# Side-chain replacements in a minibinder against ribonuclease P protein

The target is the ribonuclease P protein component from Actinomycetes.

Target sequence: MLPAPHRMRRSADFEQTVRRGARGGRTTLVVHLTTTDLGPQGPVVGLVVSRAVGNAVVRNRVKRRLRALVRDRLGDLPADARVVVRALAPAAAASSADLASDLDGGLRTARRRAAEGTTGGRGRRAPAVTS

Starting binder sequence: SEFETEEELEEKREYLRRLKRGFRRGLRKLKRVYRRSKDPEDKAEIKLFIEKYEKDLEIMEKNKASDFSMEELNEFFYNLVDLEEVVEVYKARQ

The two are predicted to dock like this:
């Protein structure tokens, strides 16, 4: 479990981060990152596991693994960061090393784009009909 | 704690209302794009997206906010963003 100050609880924070945050996409997950003007009280992170990942047992396992990986990285995130991590279908079969690599890459890309003024959510290709 | 405060429950109620409204609007737009599409393959794809997002809306309409976790509501929000993007993609192809 992420420490309470680092858990994203408000829908407005989630919505803003996903719509306006810089995006770092990888095979097993997507990272959205934005910053807040409310002061550097430490990073706030939301986790979402896509239903495409599997049943409730599989999704809970993926969520636990990602939570641990994010927890280990809280000290590396900007103190004013708001981050959403969404696990995608390939996360179900991914190794812990693959998840960690994708999380680090997604965070790196999202942070770089945030510094460049690039925001996420723009111009997606038509997704496959499968969920 | 596993118990919700009144404030947390009201947050979920407002979120669910916004989500349902967004899905209704997005589906209305997607159905319009469907009717205007001339490419049979595109029409078939759009129809499947309509069916997918109608199922999401049905779930939200049949349940109370207290029946959902925040994670479940956030998943619907991702699907809403995807719905909005699907509309724009197929609209641009016309």
């Amino acid at each position: 479990m992420l420490p309470a100050p680092h858990r994203m609880r408000r829908s407005a924070d989630f919505e803003q981060t996903v719509r306006r945050g810089a995006r770092g996409g990888r095979t097993t997950l997507v990272v959205h990152l934005t910053t807040t003007d409310l002061g550097p009280q430490g990073p706030v992170v939301g986790l979402v596991v896509s239903r495409a990942v599997g049943n409730a047992v599989v999704r809970n396992r993926v969520k636990r693994r990602l939570r641990a990986l994010v927890r280990d990285r809280l000290g590396d995130l900007p103190a004013d960061a708001r981050v959403v991590v969404r696990a995608l279908a390939p996360a179900a079969a991914a190794s812990s090393a693959d998840l960690a690599s994708d999380l680090d890459g997604g965070l790196r890309t999202a942070r770089r784009r945030a510094a460049e003024g690039t925001t996420g959510g723009r111009g997606r290709r038509a997704p496959a009909v499968t969920s | 704690s596993e118990f919700e405060t009144e404030e947390e429950l009201e947050e979920k109620r407002e979120y669910l209302r916004r989500l349902k409204r967004g899905f209704r609007r997005g589906l209305r737009k997607l159905k319009r794009v469907y009717r205007r599409s001339k490419d049979p393959e595109d029409k078939a794809e759009i129809k499947l997206f309509i069916e997918k997002y109608e199922k999401d809306l049905e779930i939200m309409e049949k349940n109370k906010a207290s029946d959902f976790s925040m994670e479940e509501l956030n998943e619907f929000f991702y699907n809403l963003v995807d719905l909005e993007e699907v509309v724009e993609v197929y609209k641009a192809r016309q």

All structures and effects described here are predicted, and none comes from measurement.

## The target's helices and strands

The first variant replaces binder Glu11 with Phe in helix 1 and Glu71 with Gln in helix 3. Put simply, it is predicted to hold the target far less tightly than the starting design, which is the reference until a variant surpasses it. In that reference, Glu11 hydrogen-bonds to the side chain and backbone of target Ser11, and Glu71 forms a salt bridge with target Lys63. Phe cannot make those hydrogen bonds and Gln lacks the charge, but the variant has no reliable modelled placement, and either replacement could be responsible.

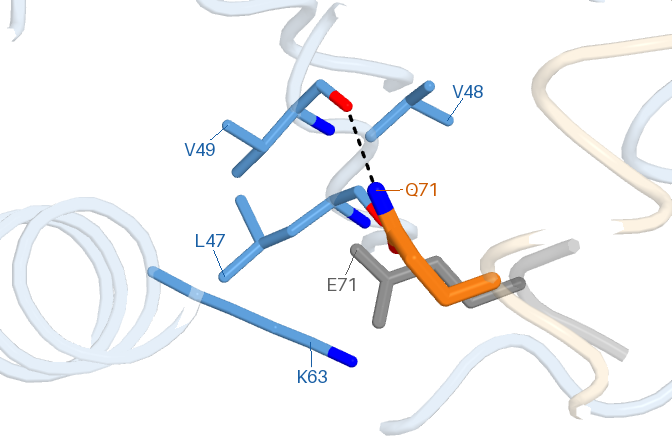
Binder Glu71 to Gln, with the old side chain in gray, the new one in orange, and target Leu47, Val48, Val49 and Lys63 in blue. Dashes in these pictures mark polar contacts in a single prediction; the text counts only contacts that most of the models share.

Next to the reference, the Tyr78 to His variant in helix 3 is predicted to bind far worse. Binder Tyr78 lies against target Phe14, Val18, His32, Val48, Val84 and Arg86 and hydrogen-bonds to His32. The smaller, more polar His probably cannot fill this largely nonpolar site, and no dependable complex emerges.

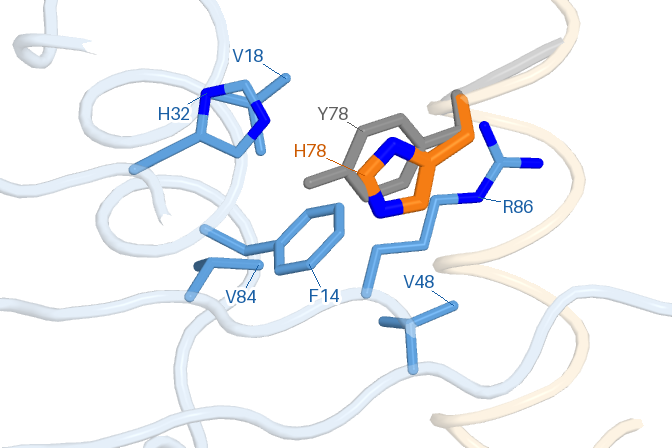
Tyr78 to His, overlaid on the reference pose, with target Phe14, Val18, His32, Val48, Val84 and Arg86.

## The target's C-terminal tail

Farther along helix 3, one replacement is made: Val89 to Trp. The predicted outcome for binding is a large improvement, and this variant becomes the reference. Val touches target Arg125 and Ala126, whereas Trp also reaches Pro127, so its broad ring plausibly gives the tail more surface to rest on. Elsewhere, binder Glu11 gains a salt bridge with target Arg10 and binder Lys52 a hydrogen bond to the backbone of target Val129, although binder Glu75 loses its salt bridge with target Arg86.

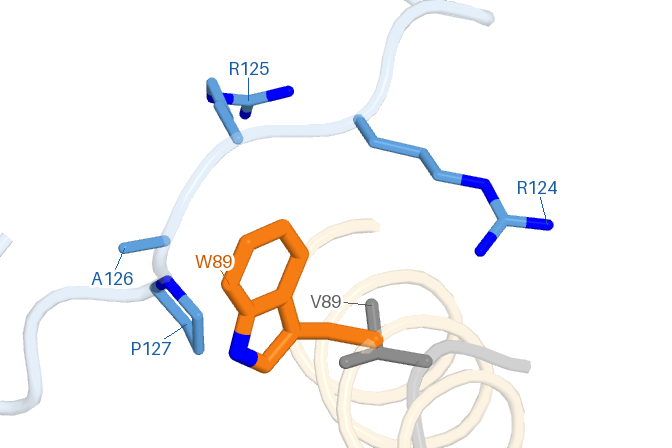
Val89 to Trp beside target Arg124, Arg125, Ala126 and Pro127.

## Around target Ser11, Phe14 and Val18

Binder Tyr78 to Leu likely disfavors complex formation strongly. Leu still meets target Val18 and Arg86 and adds Phe14 and Val48, but both the packing and the hydrogen bond with target His32 disappear. Nonpolar contact alone therefore seems insufficient at this position.

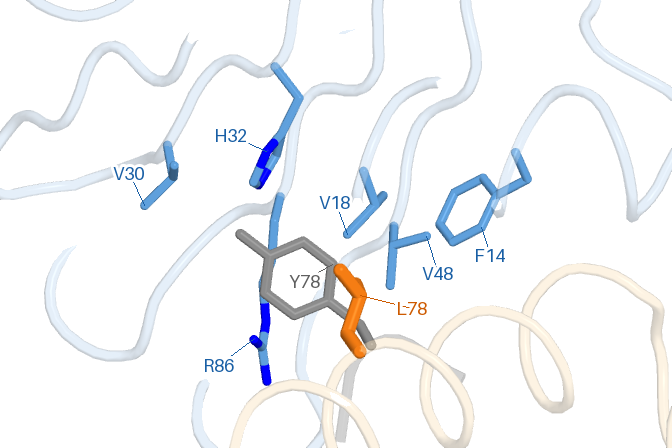
Tyr78 to Leu among target Phe14, Val18, Val30, His32, Val48 and Arg86.

The variant combining binder Glu11 to Gly and Val81 to Ala looks, in prediction, like a far worse binder than the reference. Gly gives up the salt bridge with target Arg10 and the hydrogen bonds to target Ser11. In helix 3, Val81 rests on target Val18 and Arg19, while Ala only grazes Val18. Both replacements remove contacts, and their costs cannot be separated.

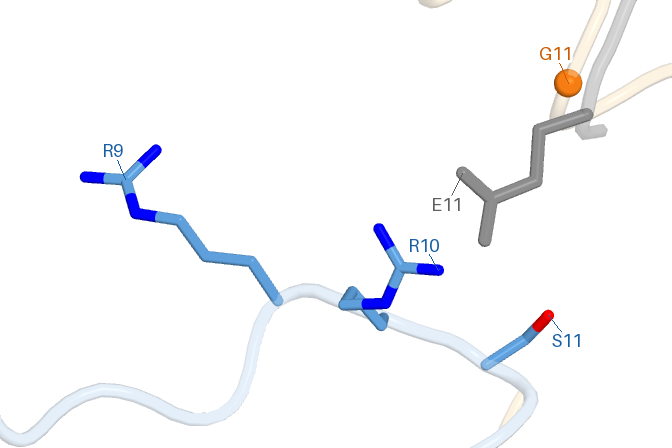
Glu11 to Gly beside target Arg9, Arg10 and Ser11.

In short, Asn74 to His with Trp89 to Tyr, both in helix 3, is predicted to make the binder stick much less tightly. His keeps the contact with target Phe14 and adds Val48, and Tyr touches the same tail residues as Trp, so the local contacts do not explain the decline. Indirect losses may contribute, including the links from binder Glu11 to target Arg10 and from binder Lys52 to target Val129.

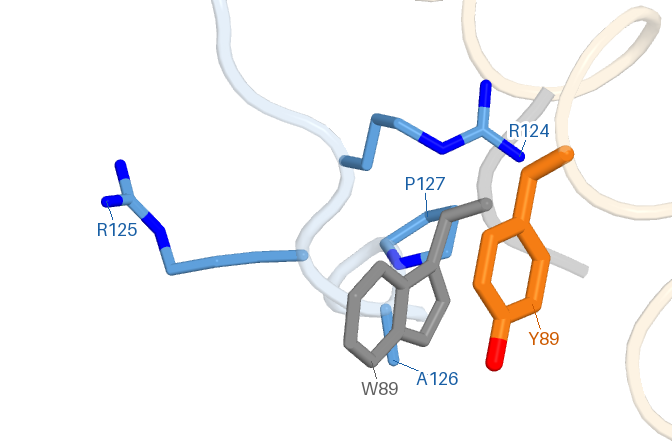
Trp89 to Tyr beside target Arg124, Arg125, Ala126 and Pro127.

Compared with the reference, the variant carrying Phe77 to Asp and Tyr90 to Ser in helix 3 is predicted to bind far worse. It cannot be placed on the target with confidence. Binder Phe77 covers target Phe14, Glu15, Val18 and Arg19, whereas Tyr90 only brushes target Pro127. Trading a ring for a negative charge near target Glu15 is a plausible cause, though neither replacement is tested alone.

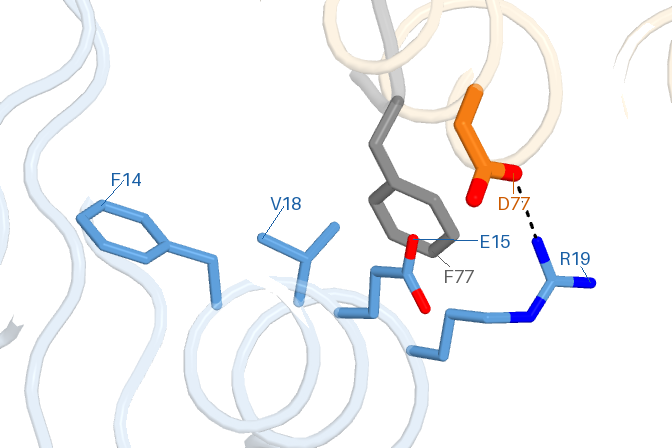
Phe77 to Asp with target Phe14, Glu15, Val18 and Arg19.

## Along the tail and its margins

In binder helix 2, the replacement is Phe49 to Tyr. The computed outcome for binding is a large decline. Phe lies against target Pro127, Ala128 and Val129. Tyr hydrogen-bonds to their backbone but keeps its packing only with Val129, and binder Lys52 loses its bond to that residue. The new hydrogen bonds apparently do not repay the lost packing and the cost of removing water from a hydroxyl group.

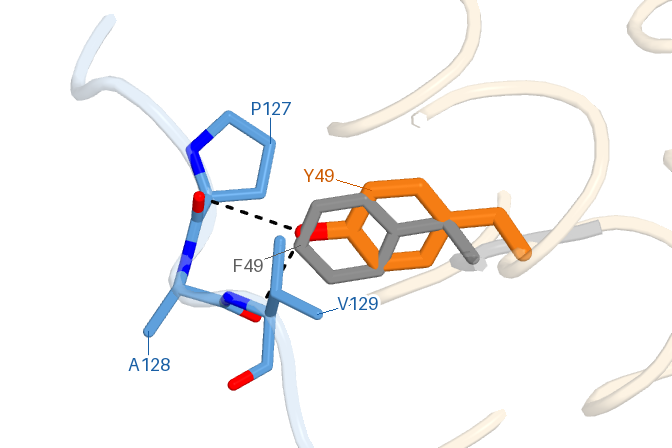
Phe49 to Tyr beside target Pro127, Ala128 and Val129.

Ala92 to Asp, near the end of binder helix 3, likely favors complex formation, and this variant becomes the reference. Neither side chain makes a lasting target contact, so direct contacts do not account for the gain. Longer-range attraction to the arginine-rich tail is one possibility.

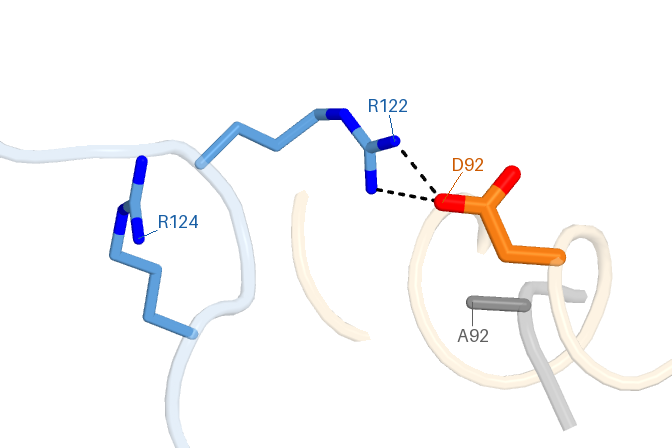
Ala92 to Asp with target Arg122 and Arg124.

The variant with binder Trp89 to Glu and Asp92 to Arg looks, as modelled, like a much poorer binder than the reference. Glu retains none of the ring's packing against target Arg125, Ala126 and Pro127, and binder Phe49 also loses Pro127. Arg92, like Asp before it, has no stable partner. A looser tail is a reasonable explanation, although the charge reversal at position 92 may contribute.

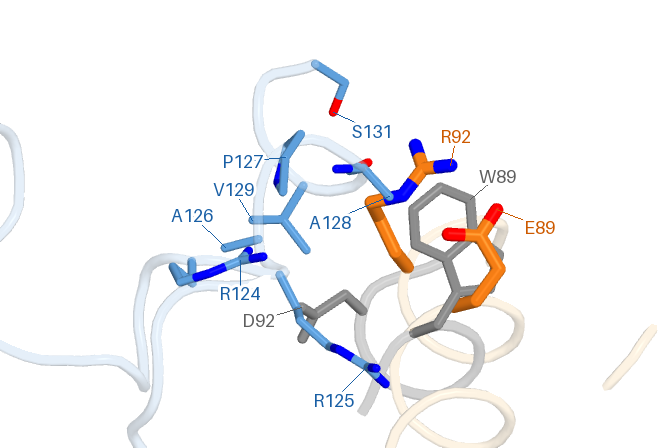
Trp89 to Glu and Asp92 to Arg with target Arg124 through Val129 and Ser131.

Put simply, Glu45 to Arg in helix 2 is predicted to leave the binder sticking about as tightly as before, and the reference is unchanged. Either side chain only skims target Val129, which may be why this position tolerates both charges.

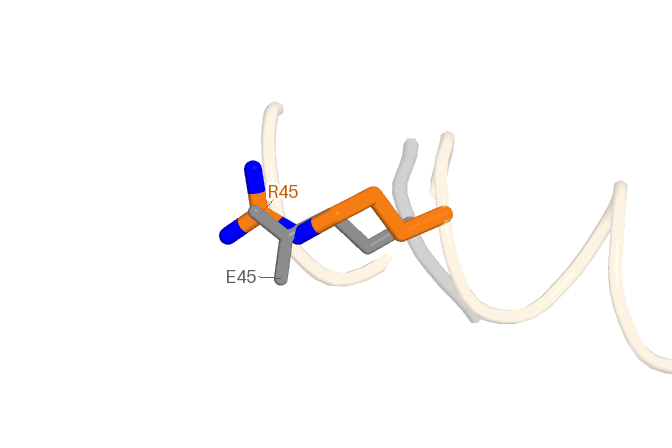
Glu45 to Arg, with no target residue close enough to be drawn.

## The middle of helix 3 and its neighbors

Next to the reference, the binder's Val81 to Lys variant is predicted to bind far worse. Val lies against target Arg19, whereas Lys finds no steady contact and the binder sits differently on the target. A long, positive side chain probably fits poorly beside that arginine.

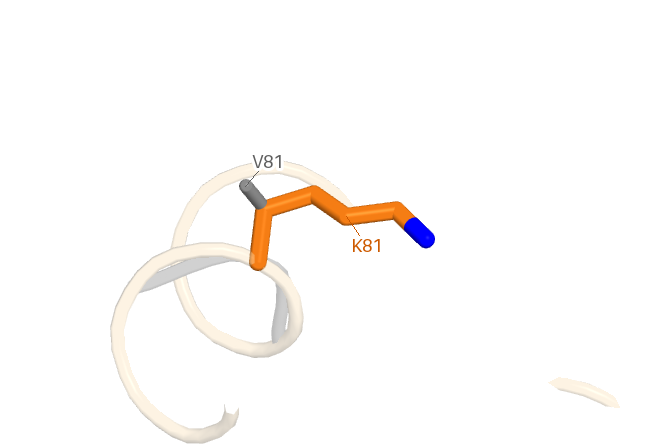
Val81 to Lys, with the reference binder overlaid on the new pose and no target residue close enough to be drawn.

Two replacements are made in the binder: Glu75 to Trp and Tyr78 to Trp. The predicted result is a steep decline in binding, without a trustworthy model of the complex. In the reference, Glu75 contacts target Val48, Ser50 and Arg51 and hydrogen-bonds to the Arg51 backbone, while Tyr78 bonds to target His32. The bulkier rings could disrupt either arrangement.

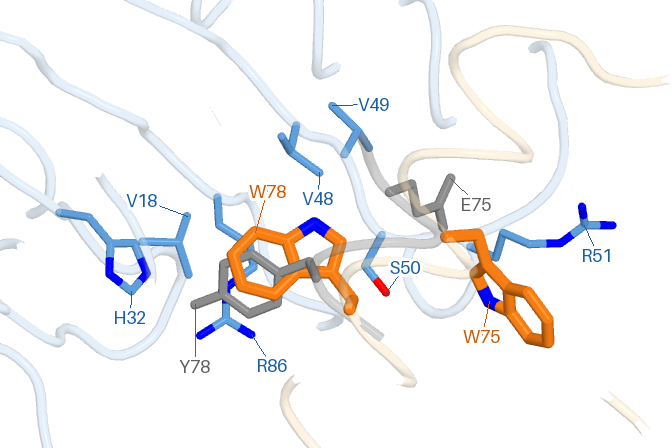
Glu75 to Trp and Tyr78 to Trp with target Val18, His32, Val48 through Arg51, and Arg86.

Together, binder Val81 to Trp and Trp89 to Val likely disfavor complex formation by a wide margin. Trp81 keeps target Arg19 and also reaches Val18, His32 and Arg122, but Val89 retains only Ala126 of the tail. Given the earlier gain from Trp89 alone, its removal probably outweighs anything the added contacts offer.

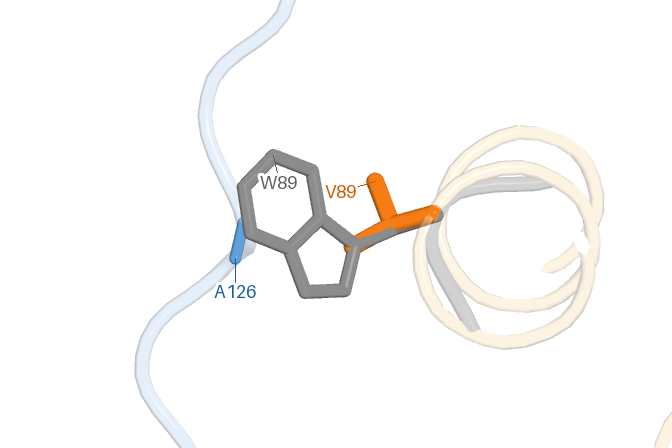
Trp89 to Val beside target Ala126, with the reference binder overlaid on the new pose.

The variant with only binder Tyr78 to Trp looks, by computation, like a far worse binder than the reference. No convincing placement is found, so this replacement suffices to upset the complex even with Glu75 intact. Like His and Leu, Trp presumably cannot match the way Tyr fits against target Val18 and Arg86 while bonding to His32.

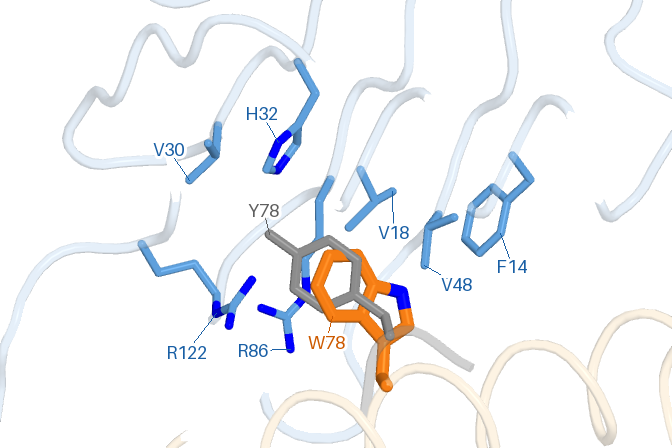
Tyr78 to Trp among target Phe14, Val18, Val30, His32, Val48, Arg86 and Arg122.

In plain terms, Tyr15 to Lys in helix 1 with Val81 to Asp is predicted to make the binder hold on far less tightly. In the reference, Tyr15 rests on target Ser11 and Glu15, and Val81 on target Arg19. The new charges might seem to complement Glu15 and Arg19, yet the bound arrangement becomes uncertain. Packing may matter more than charge pairing at one or both positions.

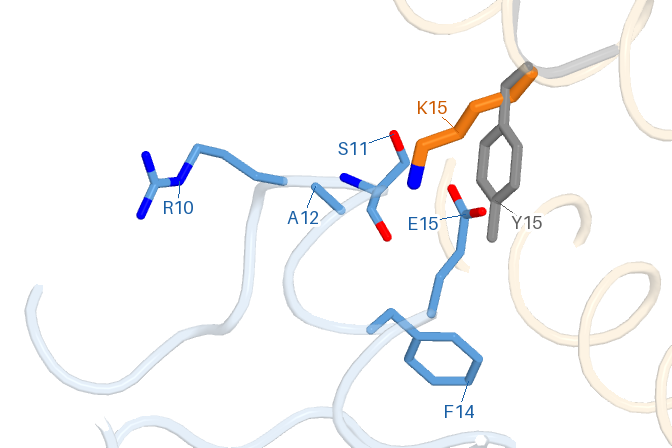
Tyr15 to Lys, overlaid on the reference pose, with target Arg10, Ser11, Ala12, Phe14 and Glu15.

## The periphery and the contact with target Phe14

Against the reference, the variant combining Leu19 to Ile in helix 1 with Glu45 to Arg is predicted to bind better, and both replacements carry forward into the new reference. Binder position 19 has no persistent target contact before or after, and position 45 still only skims target Val129, so contacts leave the gain unexplained. Because Arg45 alone makes little difference, Ile19 or the combination is implicated, perhaps through packing within the binder.

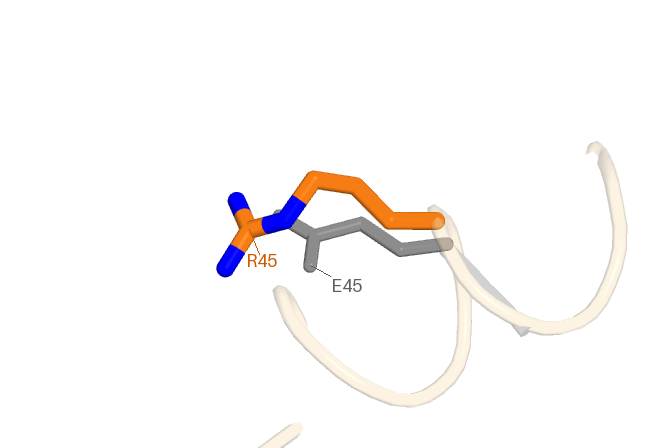
Glu45 to Arg, with no target residue near enough to appear.

One replacement is made in binder helix 3: Asn74 to Met. The predicted outcome for binding is a decline. Met keeps target Phe14 and adds Arg9, and binder Asp56 gains a salt bridge with target Arg51. However, binder Glu11 loses its salt bridge with target Arg10 and its bond to the Ser11 side chain, suggesting that the longer Met disturbs the neighboring polar contacts.

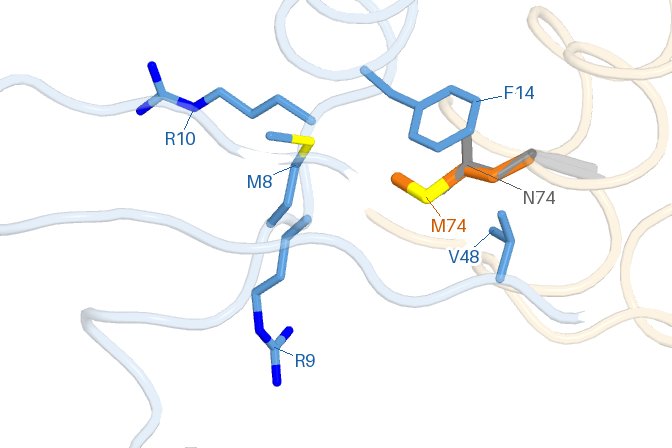
Asn74 to Met with target Met8, Arg9, Arg10, Phe14 and Val48.

## The interface as a whole

The best design carries Leu19 to Ile, Glu45 to Arg, Val89 to Trp and Ala92 to Asp. It is predicted to bind far better than the starting design, and its interface is modelled with confidence.

Final binder sequence: SEFETEEELEEKREYLRRIKRGFRRGLRKLKRVYRRSKDPEDKARIKLFIEKYEKDLEIMEKNKASDFSMEELNEFFYNLVDLEEVVEWYKDRQ

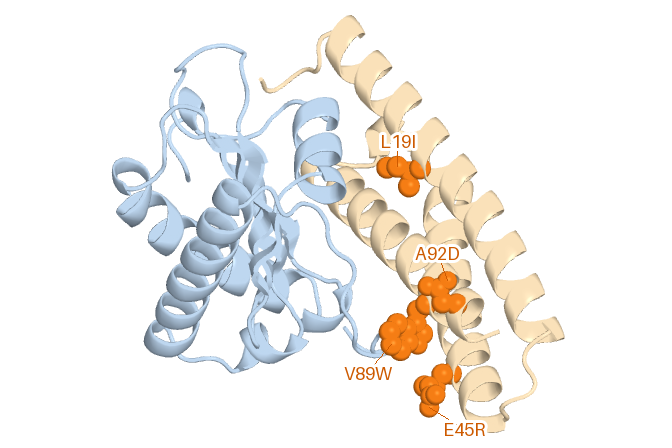
The final complex, with the target in pale blue, the binder in pale orange and the side chains that differ from the start as orange spheres.

The predictions favor a binder whose helix 3 lays Phe77, Tyr78 and a compact, nonpolar Val81 across the target surface around Phe14, Val18, Arg19 and His32. The evidence is clearest for Tyr78, which combines ring packing with a hydrogen bond. The target's tail is best served by a broad Trp at binder position 89 and by Phe, without a hydroxyl, at position 49.

Acidic side chains surround this packing in the best model: binder Glu11, Glu71, Glu75, Asp82, Glu84 and Glu85 pair with target Arg10, Lys63, Arg51, Arg86, Arg19 and Arg23, respectively, though none is tested alone. Binder Asp92, and Ile19 together with Arg45, are favored without any firm target contact. The predictions argue against His, Leu or Trp at binder position 78, Met in place of Asn74, and charged residues at the packing positions. They also caution against adding a contact at the expense of existing packing or of the polar links made by binder Glu11.